Side-chain swaps in a minibinder against CheY

The target is the chemotaxis protein CheY from Idiomarinaceae: MRKVLIADDDFISLEVLKAMLANFEVSILTAMTGEEALNLAGEAPVLIFLDYEMPDMSGAEVCQELRQSDMHKNTPVIAITSHQSASEMSACREAGMNATLHKPVSPEALSELMTEYL

The starting binder is a helical protein of 92 residues: MANVTKDEAKALAKRVEELVREIKELPGRSAEQNAEILDALMAVANFFGMHGDPAFRKLSPEIQQEHFDEAAEDIEEAIATLERIIRELRAQ

The predicted pose of the binder on its target:
Amino acid sequence: MRKVLIADDDFISLEVLKAMLANFEVSILTAMTGEEALNLAGEAPVLIFLDYEMPDMSGAEVCQELRQSDMHKNTPVIAITSHQSASEMSACREAGMNATLHKPVSPEALSELMTEYL
Amino acid sequence: MANVTKDEAKALAKRVEELVREIKELPGRSAEQNAEILDALMAVANFFGMHGDPAFRKLSPEIQQEHFDEAAEDIEEAIATLERIIRELRAQ
Repeated sequence: MRKVLIADDDFISLEVLKAMLANFEVSILTAMTGEEALNLAGEAPVLIFLDYEMPDMSGAEVCQELRQSDMHKNTPVIAITSHQSASEMSACREAGMNATLHKPVSPEALSELMTEYL
Repeated sequence: MANVTKDEAKALAKRVEELVREIKELPGRSAEQNAEILDALMAVANFFGMHGDPAFRKLSPEIQQEHFDEAAEDIEEAIATLERIIRELRAQ
């Protein structure tokens, strides 16, 4: 079964996304830190959701690390954000993130992303 | 609830987290119960997502407070629902 990685340090946000993803035929890897997300990326997820604001690393920093590996050079990486400042959006684009999803995540927005990237 | 403070909102969200962690330790949830749990999680997510929305921050303090109070009421209802689910699961 294809694996999807989700990373968010907020328990509620993580549980919401897990529950929404349960409607898709995917196996879910969960991380609560950027370092944990990098470790789980070794399990070859085909789609990665990264909360932008995590205590150890930003989502953009995690994506920069992912893009240095051959495994994730082209893996779709979606930023999850509570707000969309111009500097945050620039950082996400420069790190090679593919799209953004605004919190709170709507089922409709998630479904559109899953259709596009999976 | 009226004039909900930031500390009260955090306490409500923390309570939801505690209840969900407890529910995850209990087997036998129905599809209806799972849907109710997602709705409860969304009430908290919507409340905190509202705080991060730039458009919301541009609203008057009075309107912001009205939305805070409404969202807190939704979270309190979610708490009651989660507590009922726990009782149901423990009774089976």

The site is a largely helical, hydrophobic surface of CheY. From the binder's first helix, E17, V20 and R21 surround target F11, while K24 forms a salt bridge with target E15 and sits near the like charge of target K18. From the second helix, L38, L41, M42 and V44 cover target I12, E15, V16, A19 and M20. Binder P54 also touches target H83.

All structures and outcomes here come from computational prediction, and none is measured. Each variant is made from the best design so far, called the reference, and compared with it. Swaps always refer to the binder.

As long as E17D/L41F is included, the binder is predicted to fall far short of the reference. Binder E17 originally rests on target F11, and L41 on target I12 and E15, but the variant has no reliable placement. A shorter acid may lose reach and a phenyl ring may crowd the interface, though this pair cannot separate the two effects.

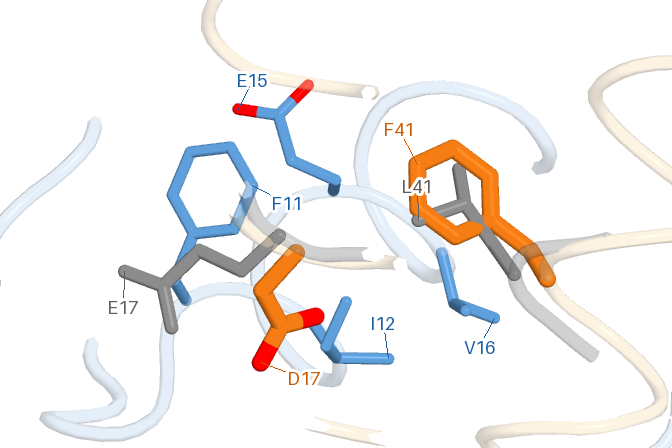
E17D/L41F laid onto the reference pose, with old side chains gray, new ones orange, and target F11, I12, E15 and V16 blue. Throughout, dashed lines are the polar contacts of just the one model drawn; a bond that most other predictions lack is treated as absent in the text.

Should V44Y be adopted, the target is expected to be held far more weakly. The compact valine sits against target I12, whereas the tyrosine variant cannot be docked with confidence. There is probably too little room for a large ring.

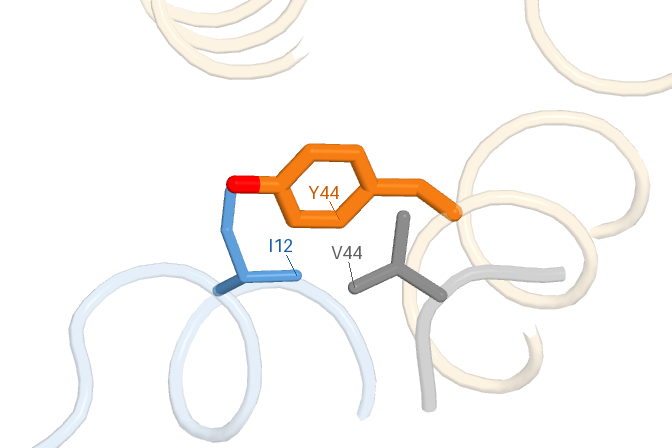
V44Y beside target I12.

V16A lowers the binder's predicted affinity. The binder's own V16, in the first helix, only grazes target I12, and alanine makes no lasting contact. Elsewhere, binder E17 gains target I12, and target V16 exchanges binder M42 for L41. The valine may help set how the helices meet the site.

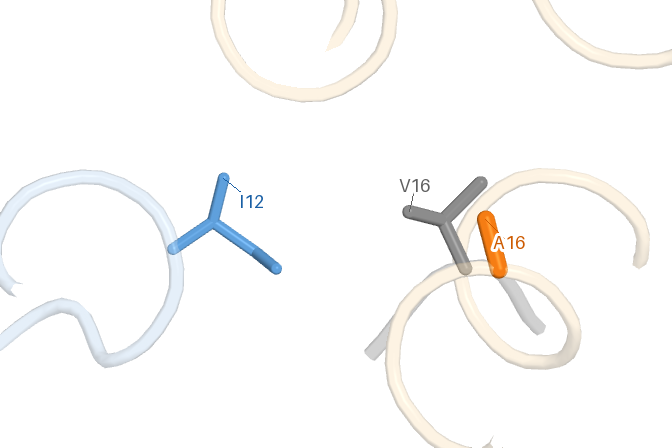
Binder V16A near target I12.

The E17Q/V20M change seems to hurt modelled binding badly. Both original residues lie against target F11, and without them no dependable complex emerges. Glutamine removes a charge and methionine lengthens a short, branched side chain, so either could disturb the fit around the ring.

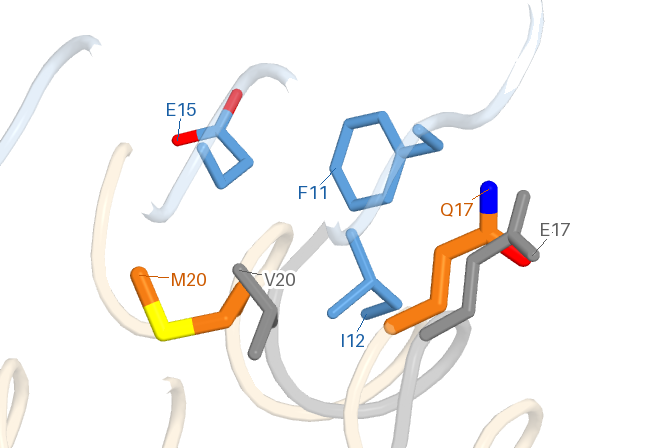
E17Q/V20M with target F11, I12 and E15.

Against the target, the I63E variant is predicted to perform better than the reference. Position 63 lies in the binder's fourth helix, where neither isoleucine nor glutamate keeps a contact with CheY, so the contacts do not explain the gain. I63E is carried forward in the new reference.

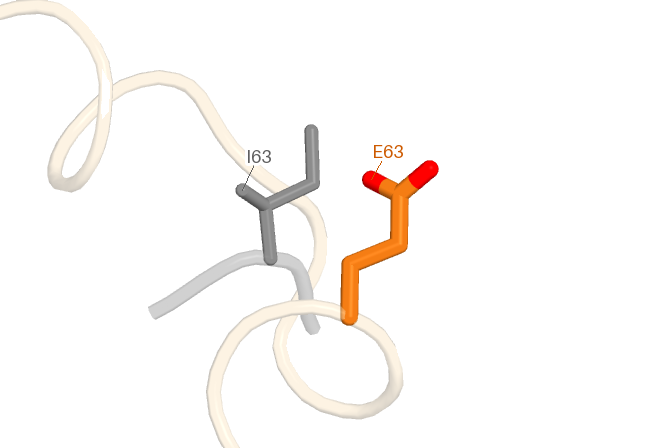
I63E, with no target residue close enough to draw.

With L38V/L41Y included, the binder is expected to trail the reference by a wide margin. Binder L38 covers target V16 and A19, and L41 covers target I12 and E15. Shortening one leucine while making the other a bulky aromatic leaves the binding mode uncertain, perhaps because the second helix no longer lies evenly on the site.

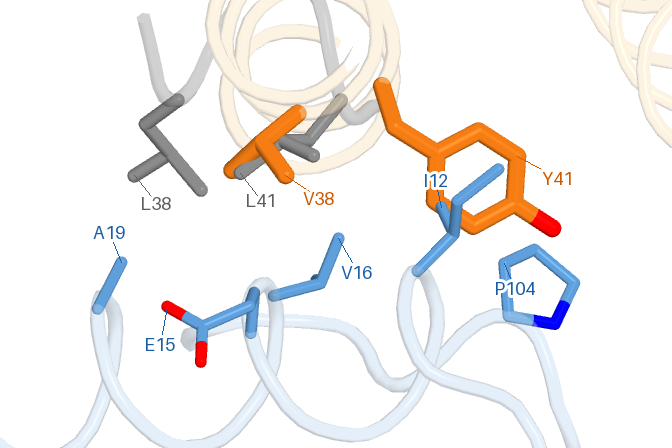
L38V/L41Y with target I12, E15, V16, A19 and P104.

Should F48N be adopted, the target is predicted to be held more tightly. The swap puts a small polar amide in place of an aromatic ring on the second helix. Neither residue touches the target consistently, so any benefit is presumably indirect. F48N joins I63E in the reference.

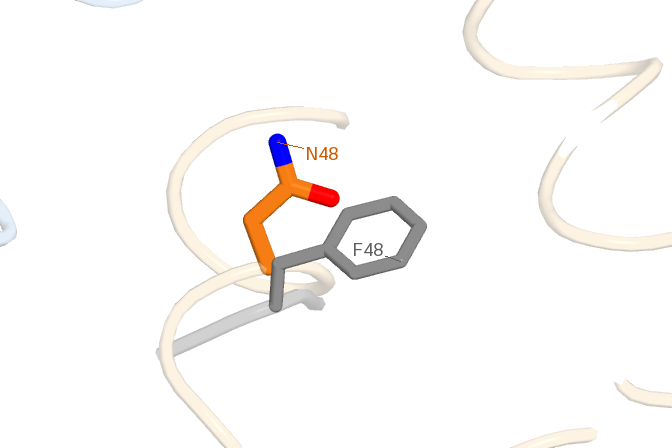
F48N, with no target residue near enough to show.

L41M/M42E renders the binder far less potent in the prediction. In the current reference, binder L41 meets target I12, E15 and V16, while M42 meets target V16 and M20. The variant finds no convincing position. Pressing a charged glutamate onto hydrophobic residues is a plausible cost, although losing leucine's branched shape may also matter.

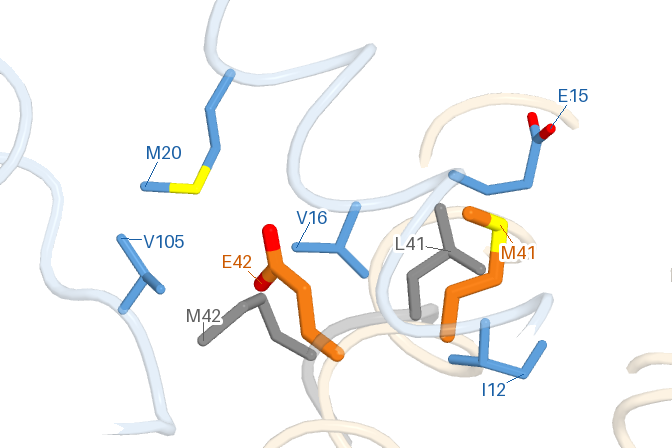
L41M/M42E with target I12, E15, V16, M20 and V105.

The G49A/H51I change seems to help predicted binding. Both positions are on the second helix, and neither had a stable target contact. Binder A49 now rests against P104 in a target loop, while I51 still has no regular partner. Alanine adds a methyl group and favors a helix more than glycine does, which could explain the gain, but neither swap is tested alone. Both enter the reference.

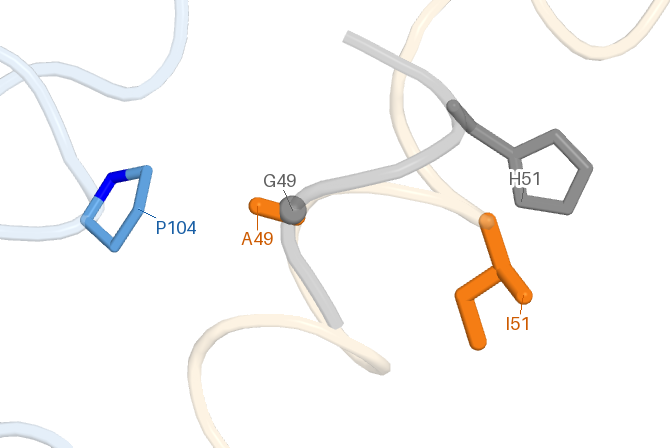
G49A/H51I with target P104.

Against the target, the L38Y variant is computed to do worse than the reference. Binder L38 by now spans target V16, A19 and M20, and tyrosine keeps only A19. The larger residue thus covers less of the patch, suggesting that leucine's shape matters more than bulk.

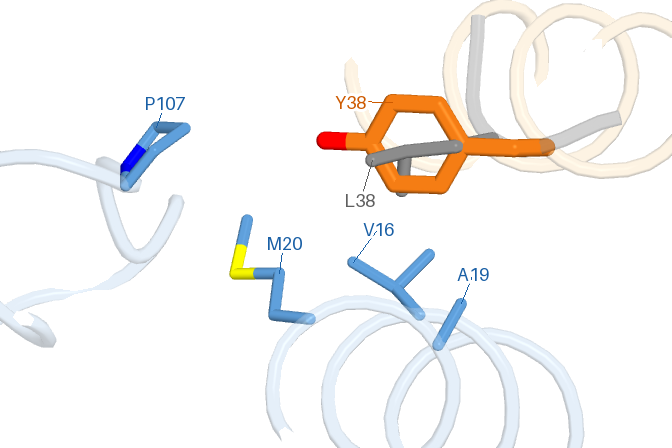
L38Y with target V16, A19, M20 and P107.

As long as E17F/L41F is present, predicted binding is much poorer than that of the reference. Binder E17 lay against target F11, and L41 against target I12, E15 and V16, but the variant's placement is too uncertain to read contacts from. A phenylalanine at 17 could in principle stack with target F11, yet any such benefit fails to rescue a design that again carries L41F.

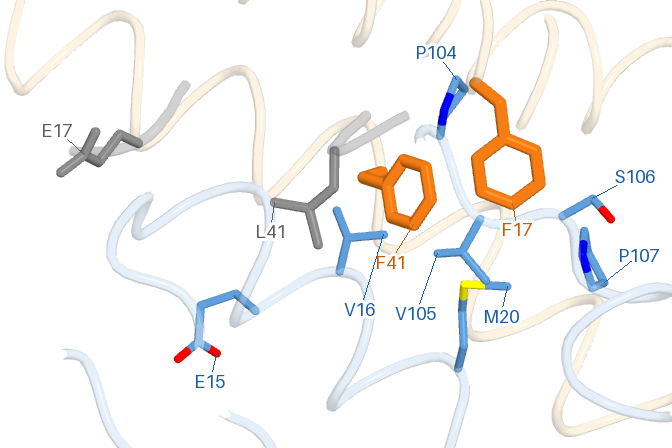
E17F/L41F with target E15, V16, M20 and P104 through P107.

Should V44I be adopted, the modelled hold on the target weakens. Isoleucine touches target I12 just as valine does, and shares its hydrophobic, branched character. Even one extra carbon appears to be more than this spot comfortably takes.

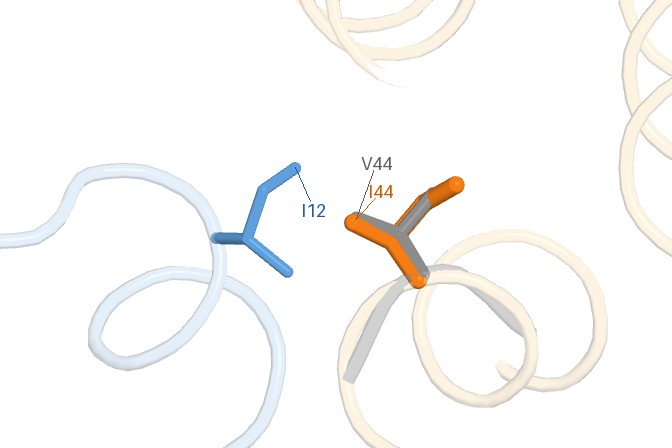
V44I next to target I12.

V44L renders the binder much less potent, as modelled. Leucine still meets target I12, and binder E17 and M42 even add contacts with target I12 and M20, respectively. More contacts need not mean a better fit: leucine branches farther from the backbone than valine and may nudge the helix out of position.

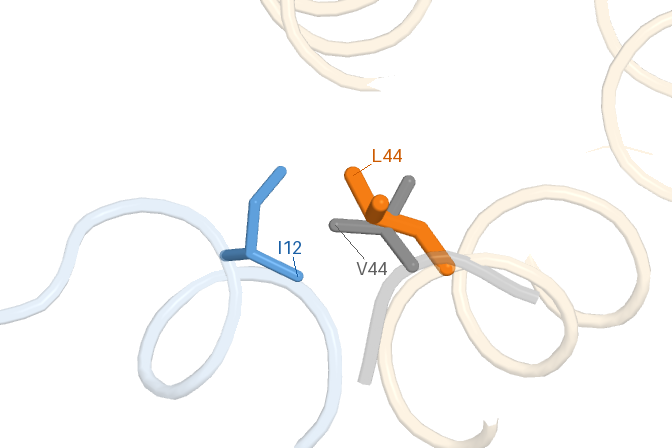
V44L next to target I12.

The E17D change seems to hurt predicted binding. Aspartate still touches target F11, and binder M42 picks up target M20. Since the charge is unchanged, the loss may reflect a shorter chain against the ring or aspartate's lower helix propensity. The drop is milder than with E17D/L41F on an earlier reference, hinting that L41F adds a cost of its own.

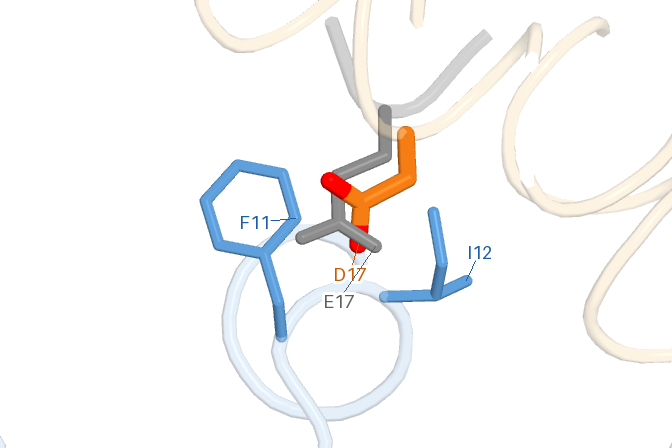
E17D with target F11 and I12.

Against the target, the V44Q variant is predicted to fare worse than the reference. The contact with target I12 persists, and binder M42 again gains target M20. Glutamine brings a polar amide to a hydrophobic partner, but size is the simpler inference, since every replacement tried here is larger than valine.

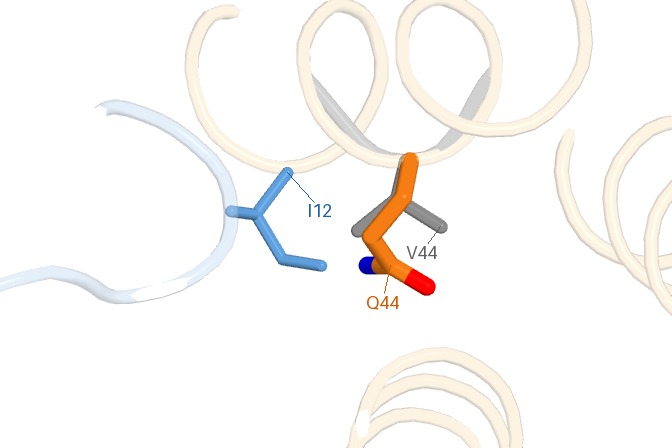
V44Q next to target I12.

As long as E17D/L38I is included, the binder is expected to underperform the reference severely. Binder E17 on target F11, and L38 on target V16, A19 and M20, give way to a complex with no trustworthy arrangement. E17D alone costs less, so isoleucine probably adds to the damage, perhaps because it branches too near the backbone to reproduce leucine's reach.

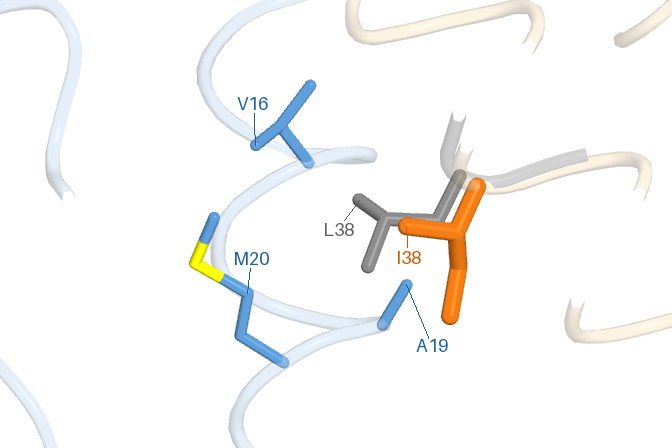
L38I with target V16, A19 and M20.

The best design of the series carries F48N/G49A/H51I/I63E, has a confidently modelled interface, and ranks far above the start in predicted binding. Its sequence is: MANVTKDEAKALAKRVEELVREIKELPGRSAEQNAEILDALMAVANFNAMIGDPAFRKLSPEEQQEHFDEAAEDIEEAIATLERIIRELRAQ

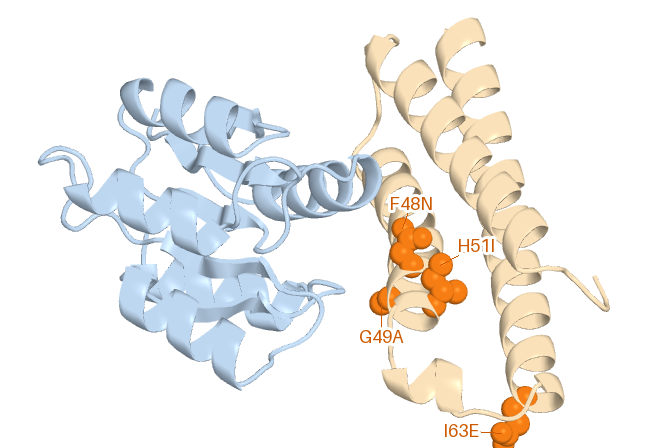
The whole final complex, with the target pale blue, the binder pale orange, and side chains that differ from the start as orange spheres.

For this target, the predictions favor two binder helices fitted closely to the hydrophobic patch. On the first, they favor E17, V20 and R21 around target F11, with glutamate preferred to aspartate at 17 and valine to alanine at neighboring 16. Binder K24 touches target F11 and pairs with target E15, although neither it nor R21 is varied. On the second helix, they favor leucines at 38 and 41, hydrophobic methionine at 42 and compact valine at 44, which together cover target I12, E15, V16, A19 and M20.

The predicted gains lie outside that core: alanine at 49 facing target P104, introduced together with isoleucine at 51, and polar residues at 48 and 63 that have no steady target partner. The predictions argue against enlarging binder residue 44, shortening 16 or 17, or replacing leucine at 38. On the evidence of paired swaps only, they also discourage an aromatic ring at 41 or an acid at 42.